Target, the transcription termination/antitermination protein NusG: MGKQDPNAGRNWYVVHTYAGYEDAVRQAILQRVESFGMQDYVLDVRVPKEKQLTFKKGEPVEEERKLFPGYVLVDMIVTDESWYLVRNTPNVTGFVGSGNIPVPVTPEEFGVIERRVGEQEAKYKSDFQIGDLVVIIDGPFKNYEATVSAVDVNKGKLTVMVLIFDRETPVELDFTQVKKK

Starting design, a 75-residue minibinder: QIDLEEIVREAFEEFPPPSSDNYFDLFLLLIRLLLRAFKEEGIESKEERDRLIDEAIERFDKQFRRFDEEMRRRQ

Co-folded model of the target and the binder:
Amino acid sequence: MGKQDPNAGRNWYVVHTYAGYEDAVRQAILQRVESFGMQDYVLDVRVPKEKQLTFKKGEPVEEERKLFPGYVLVDMIVTDESWYLVRNTPNVTGFVGSGNIPVPVTPEEFGVIERRVGEQEAKYKSDFQIGDLVVIIDGPFKNYEATVSAVDVNKGKLTVMVLIFDRETPVELDFTQVKKK
Amino acid sequence: QIDLEEIVREAFEEFPPPSSDNYFDLFLLLIRLLLRAFKEEGIESKEERDRLIDEAIERFDKQFRRFDEEMRRRQ
């Protein structure tokens, strides 16, 4: 149960970093928080990332992508000491805000950020459409031409109709087993 | 009703020209303007808010990319 207290000015804040250093900054901030005993003032650090499935050699591989390169989110109560701790972390270039004053992210604003970051189920990228003419490039039907009859972007599969012995036969294939013209 | 094109335009007007260094700042401003508009228009449904947010973000990203492309062409 929440408790008493403290409207202590705890908010999410946005911290600028050099692009590519977001994970290092997160780790460095957390390490400095422990070293300086500031756990009551700097409570969480997050690097916004979305998950995306890509295919490598015909197998799905889950990858994370940074949504906002050069930015890190910090849940903190801003004081001279906590501000200094975060600002002087290597590769931090400043807080996002007006002038040098950090501007908090409200809970509802943060909710929008989190929704964009985390709840997209991984989806395969595909430009195949029903009706497209494709050529099968792998498997027992290699070099057959076929027409796409269904696409499942969530599983990275498609169903094509192939003429086999003069009969249209549905065949389920991975996106990597066909080539669109 | 809510005019998403106007909200997106307003976000871009209040900031220095878009650049790779201020994308998140502009994104936060967009969200802030949207949430204010939702309160002003009495839009409380989570489904409608989410739909409008998604559409606004799509428009915003397109506009941001057009600015970036335009600036690169002038170099």
């Amino acid at each position: 149960m929440g408790k008493q207290d403290p409207n202590a000015g705890r908010n999410w804040y946005v911290v600028h970093t050099y692009a590519g250093y977001e994970d290092a900054v997160r780790q460095a901030i957390l390490q400095r928080v422990e070293s300086f005993g500031m756990q009551d003032y700097v409570l969480d650090v997050r690097v916004p990332k979305e998950k995306q499935l890509t295919f490598k050699k015909g197998e799905p591989v889950e990858e994370e992508r940074k949504l906002f390169p050069g930015y890190v989110l910090v849940d903190m109560i801003v004081t001279d000491e906590s501000w200094y701790l975060v600002r002087n972390t290597p590769n931090v270039t400043g807080f996002v805000g007006s002038g040098n004053i950090p501007v908090p992210v409200t809970p509802e604003e943060f909710g929008v950020i989190e929704r964009r970051v985390g709840e997209q189920e991984a989806k395969y990228k595909s430009d195949f459409q029903i009706g497209d003419l494709v050529v099968i490039i792998d498997g027992p039907f290699k070099n057959y031409e076929a027409t796409v009859s269904a696409v499942d972007v969530n599983k990275g599969k498609l169903t094509v109709m192939v003429l086999i012995f003069d009969r249209e036969t549905p065949v389920e294939l991975d996106f990597t087993q066909v080539k669109k013209k | 009703q809510i005019d998403l094109e106007e909200i997106v335009r307003e976000a871009f007007e209040e900031f220095p020209p878009p650049s790779s260094d201020n994308y998140f700042d502009l994104f936060l401003l967009l969200i802030r303007l949207l949430l204010r508009a939702f309160k002003e228009e009495g839009i409380e449904s989570k489904e409608e808010r989410d739909r409008l947010i998604d559409e606004a973000i799509e428009r915003f990203d397109k506009q941001f990319r057009r600015f970036d492309e335009e600036m690169r062409r002038r170099q």

The site on NusG has a largely hydrophobic patch, formed by strand residues V14, Y71 and L73 and loop residue F68, and a neighbouring helix. That helix offers nonpolar V112 and I113 between an acidic pair, E108 and E109, and a basic pair, R115 and R116. The binder's second helix spans the patch and the target helix, the loop before it meets target Y71, and its third helix supplies most of the salt bridges. Every structure and effect described here is predicted, and none rests on measurement. Each mutant is made from the best design so far, called the working design, and is compared with it.

The first mutant is D21H+D50N. Binder D21, in the loop, makes a backbone hydrogen bond to target Y71, while D50, in the third helix, lies against target R115 and forms a salt bridge with it. In the prediction, D21H+D50N probably leaves the binder holding the target about as tightly, and the starting design is kept. H21 retains the backbone bond, which needs no particular side chain. N50 still rests on R115 and now hydrogen-bonds to it, so a neutral polar partner may be enough there.

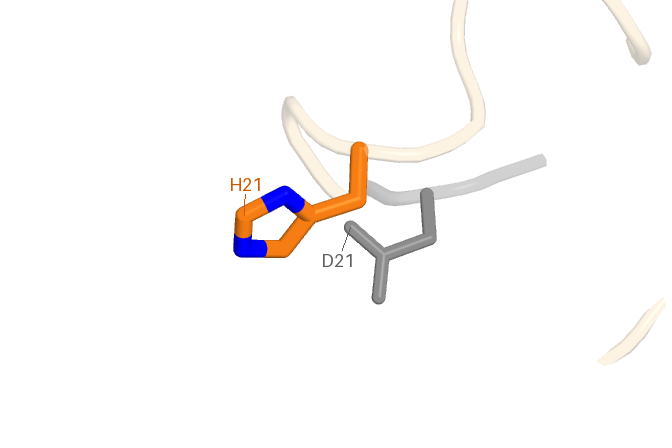
The D21H substitution, with the old side chain in gray and the new in orange; target residues, blue in the close-ups, are too distant to be drawn here. These views use one predicted model apiece and draw its polar contacts as dashes; only those that persist from model to model count as bonds in the text.

R32P+I57T changes both contacting helices. Binder R32, in the second, leans on target E109 and forms a salt bridge with it, whereas I57, in the third, only grazes target R116. Carrying R32P+I57T, the modelled complex appears less stable than that of the working design. No reliable placement of the binder emerges, so the new contacts are unknown. Proline removes the positive charge and tends to disrupt a helix, making it the likelier cause, although the two substitutions are not separated.

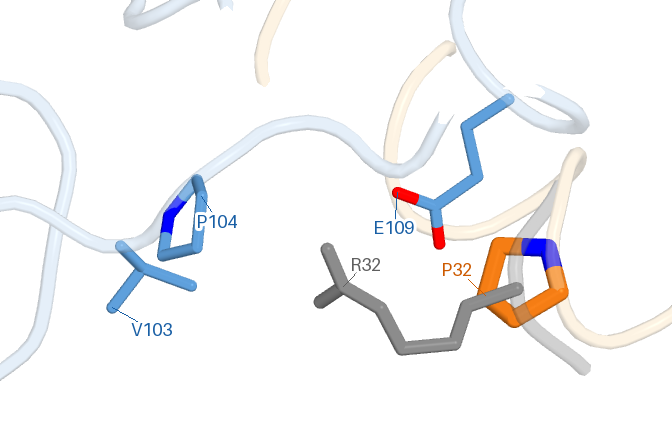
R32P, with target V103, P104 and E109.

R32N+D50L replaces two charged binder residues, the partners of target E109 and R115 respectively. This variant is predicted to be a worse binder than the working design. Its position on the target is too uncertain to read contacts from. Asparagine is short and neutral, and a leucine side chain can make neither a salt bridge nor a hydrogen bond, so losing both charge pairs is a plausible explanation.

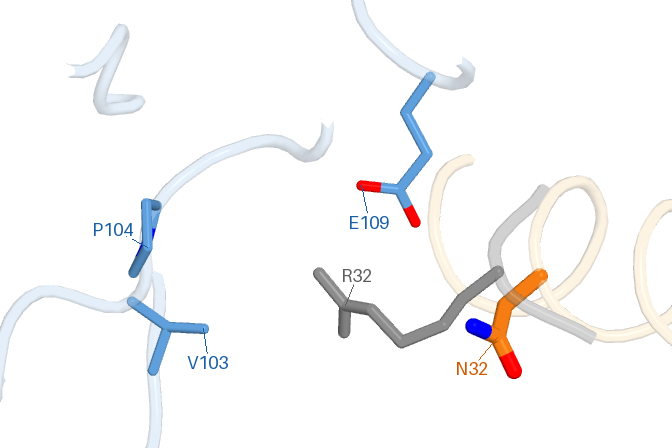
R32N, shown alongside target V103, P104 and E109.

K39R alters a second-helix lysine that has no lasting contact with the target. Computed binding after K39R is on par with that of the working design, and the substitution is not carried forward. The arginine just brushes target E108. The charges are complementary, but such a marginal contact probably adds little.

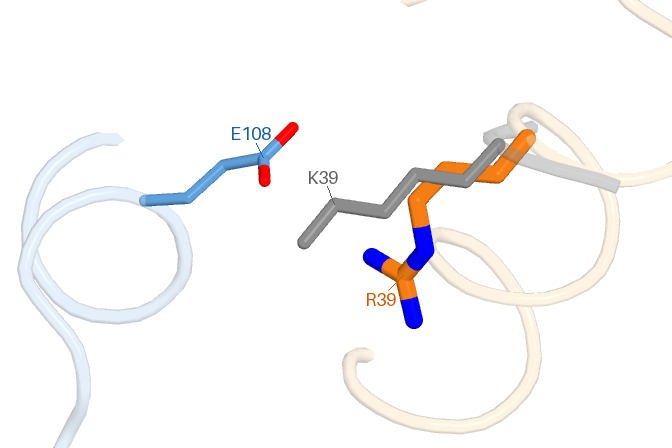
K39R and target E108.

Y23M falls at the start of the binder's second helix, where the tyrosine sits against target F68 and hydrogen-bonds to target R116. Y23M is expected to leave the binder attached about as tightly, so the working design stands. M23 keeps the contact with F68 but lacks the hydrogen bond, and elsewhere binder K46 comes near the like-charged target R115. The tyrosine's hydrogen bond therefore seems dispensable in this setting.

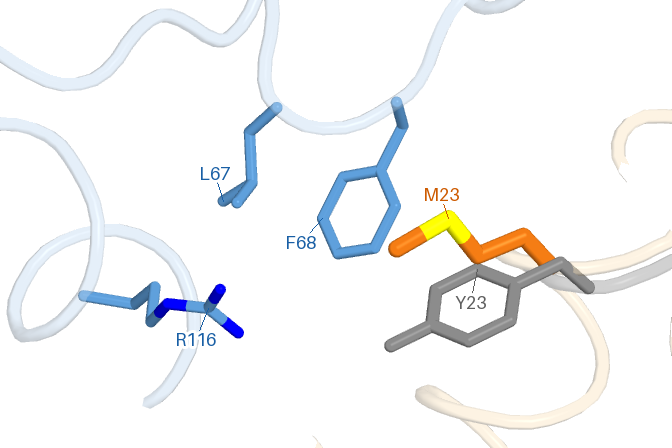
Y23M, with target L67, F68 and R116.

F27K lies one turn further along the same helix, where binder F27 rests against target F68 and R116. With F27K, the predicted complex appears less stable than the working design's. The mutant has no well-defined binding position. Lysine likely suits this spot poorly because it gives up aromatic packing and brings a positive charge toward a phenyl ring and an arginine.

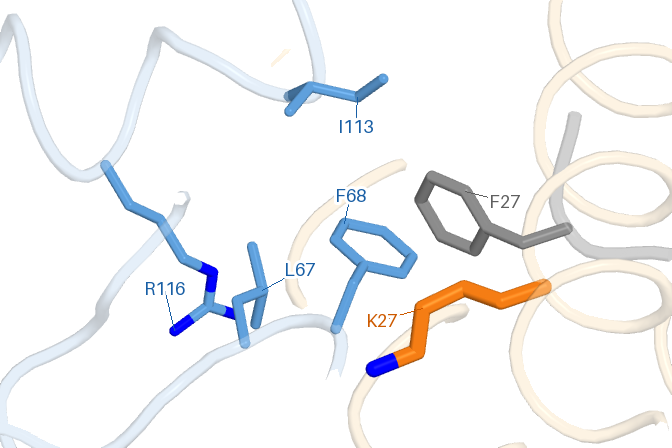
F27K among target L67, F68, I113 and R116.

F27R+D50N replaces that same ring together with the binder aspartate that pairs with target R115. By prediction, the variant looks like a far worse binder than the working design. It cannot be placed on the target with confidence. D50N was tolerated alongside D21H, which points to R27 and possible repulsion from target R116, though losing a negative charge near the basic pair may compound the damage.

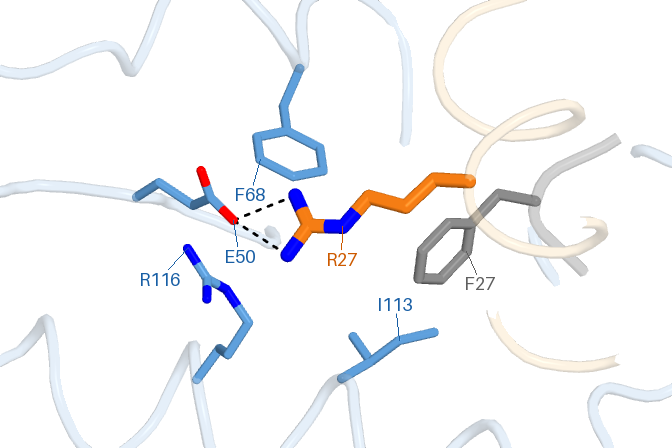
F27R, with target E50, F68, I113 and R116.

F27N puts a small, neutral amide in place of the binder ring that contacts target F68 and R116. Predicted binding after F27N is worse than that of the working design. Again there is no dependable arrangement to inspect. Since asparagine carries no charge, repulsion cannot explain every loss at this position, and the missing nonpolar bulk probably matters in its own right.

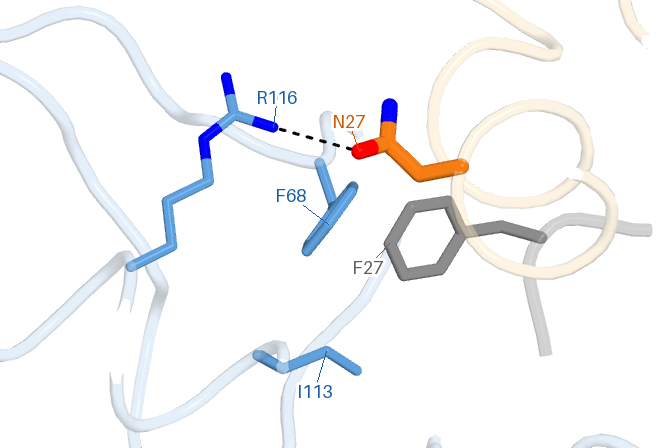
F27N beside target F68, I113 and R116.

D25E+L35F makes two substitutions in the second helix. Binder D25 only skims target Y71 and V96, and L35 lies against target E108 and E109. The prediction is that D25E+L35F probably leaves the binder gripping the target more tightly, and this mutant becomes the working design. E25, longer by one methylene, now settles against V96, while F35 covers target E108 and V112. Both seem to extend the packing toward nonpolar valines, and either or both could account for the gain.

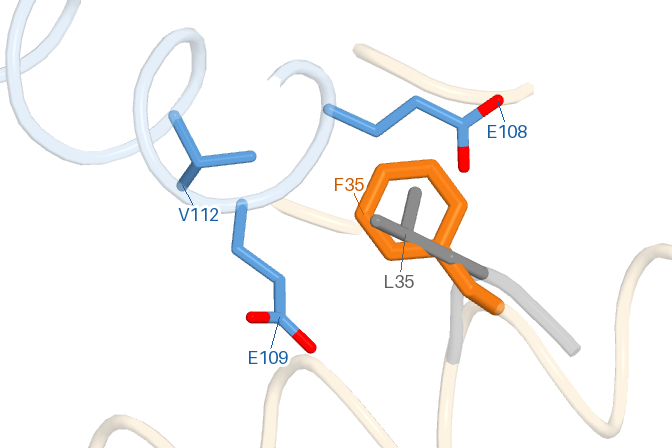
L35F, with target E108, E109 and V112.

F27I is made in this new working design, in which binder F27 lies mainly against target R116. Carrying F27I, the computed complex appears less stable than the working design's. I27 makes no sustained contact with the target, and a new contact between binder L28 and target V105 evidently does not compensate. Hydrophobicity alone seems insufficient at position 27, as the shorter, branched isoleucine lacks the reach and flat face of a ring.

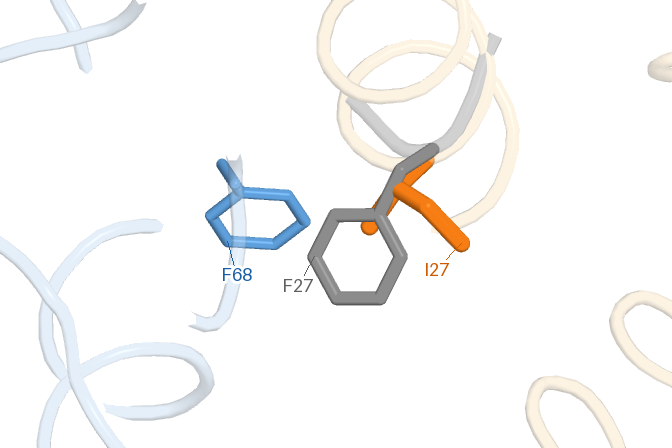
F27I and target F68, with the earlier binder superimposed on the new pose.

Next is Y23W+R32H. In the working design, binder Y23 has only glancing contacts with target L67, Y71 and R116. Binder R32 lies along target E109, forms a salt bridge with it and hydrogen-bonds to the backbone of target P104. As modelled, the Y23W+R32H variant looks like a poorer binder than the working design. W23 meets target F68 and H32 hydrogen-bonds to E109, but the salt bridge and the bond to P104 are gone. The shorter, mostly neutral histidine is a likely cause, although a cost from the tryptophan cannot be excluded.

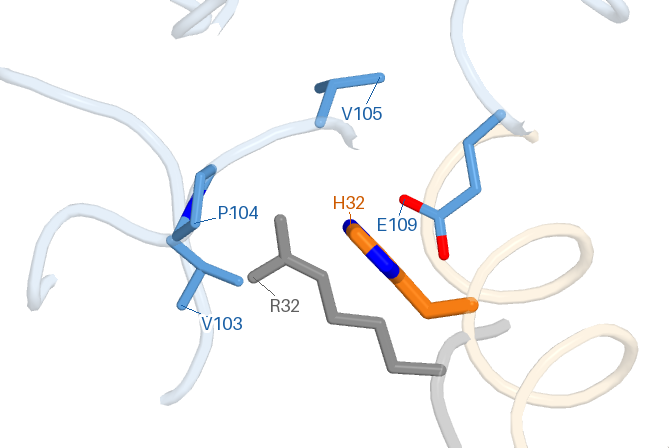
R32H, with target V103, P104, V105 and E109.

R32L+R49N removes two binder arginines: R32, with its links to target E109 and P104, and third-helix R49, which by now scarcely reaches target E108. Binding after R32L+R49N is computed to be worse than that of the working design. The binder shifts on the target, with L32 against target V103 and N49 making no persistent contact. Nonpolar packing apparently does not replace the arginine's polar bonds. Each replacement of R32 so far comes with a predicted loss, which suggests that it matters, though each also comes with a second substitution.

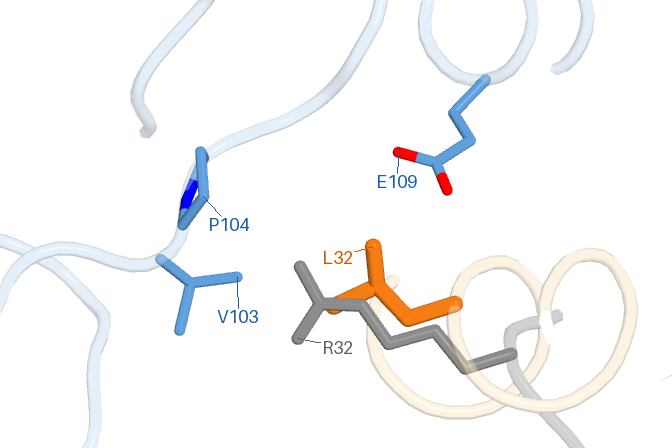
R32L near target V103, P104 and E109.

D21E+F27W lengthens the binder loop residue whose backbone bonds to target Y71 and enlarges the ring that rests on target R116. Carrying D21E+F27W, the predicted complex appears more stable than the working design's, and both substitutions are carried forward. E21 keeps the same backbone bond. W27 reaches target F68, V112 and I113, while the salt bridge from binder D61 to R116 is lost. The larger ring plausibly helps by spanning the patch and the nonpolar face of the target helix, but no mutant tests it apart from D21E.

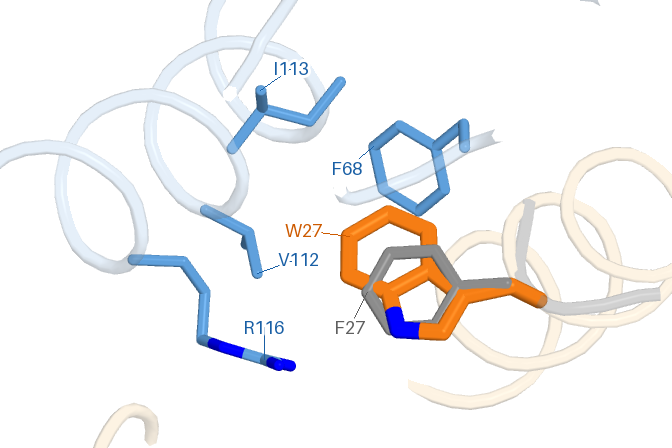
F27W with target F68, V112, I113 and R116, the earlier binder overlaid on the new pose.

F24M changes the second-helix residue at the centre of the patch, where binder F24 touches target V14, F68, Y71, L73 and I113. In the model, F24M probably leaves the binder bound more tightly, and it joins the working design. M24 keeps these partners except I113. Elsewhere, binder Y23 gains a backbone hydrogen bond to Y71, binder D54 forms a salt bridge with target R116, and binder I57 closes against that arginine, while R32 loses its bond to target P104. The contacts of M24 alone do not explain the gain; its flexibility may let the rest of the binder seat better.

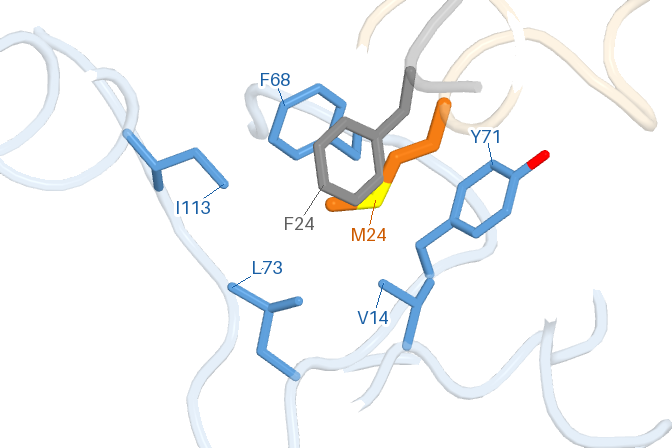
F24M among target V14, F68, Y71, L73 and I113.

S20L+N22W puts larger, hydrophobic side chains at two binder loop positions that make only faint contact with target Y71. The S20L+N22W variant is predicted to be a weaker binder than the working design. L20 has no stable target contact, and W22 still only grazes Y71. The contacts do not account for the loss, though the small polar residues may have helped shape the loop where it enters the helix.

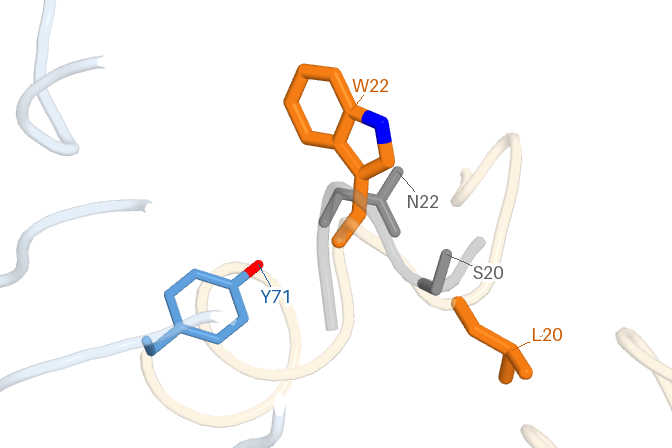
S20L and N22W, with target Y71.

The best design overall carries D21E+F24M+D25E+F27W+L35F. It is predicted to bind far better than the starting design, and its interface is modelled with confidence.

Final design: QIDLEEIVREAFEEFPPPSSENYMELWLLLIRLLFRAFKEEGIESKEERDRLIDEAIERFDKQFRRFDEEMRRRQ

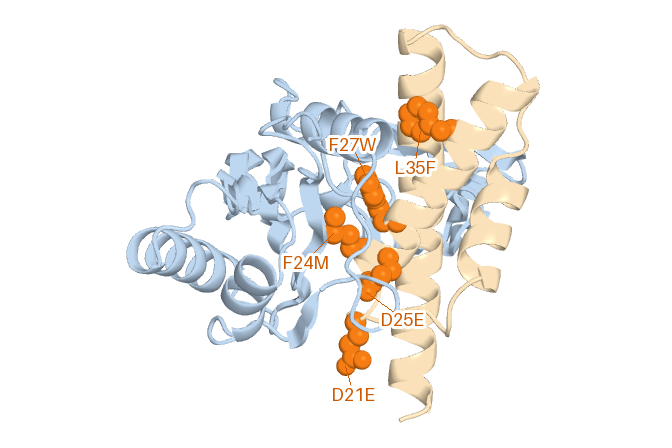
The whole final complex, with the target in pale blue, the binder in pale orange and the side chains that differ from the start as orange spheres.

The predictions favor a binder whose second helix lays a continuous nonpolar face across the patch and the target helix. At binder position 24, flexible methionine is preferred to phenylalanine against target V14, F68, Y71 and L73. Position 27 appears to need an aromatic ring, with tryptophan reaching target F68, V112 and I113. Binder I31, F35 and I53 also gather around V112, and E25 reaches target V96 and hydrogen-bonds to Y71. Of the retained substitutions, only F24M is tested alone, so the others are supported as pairs.

Around that core, the predictions favor complementary charges: arginine at binder position 32 for target E109, and acidic residues at 50 and 54 for target R115 and R116, although asparagine can be tolerated at 50 and position 54 is never varied. Binder positions 21 and 23 hold target Y71 through backbone hydrogen bonds and accept some change of side chain. The predictions argue against positive, small polar or short branched residues at 27, against giving up R32, and against loading loop positions 20 and 22 together with bulky hydrophobic side chains.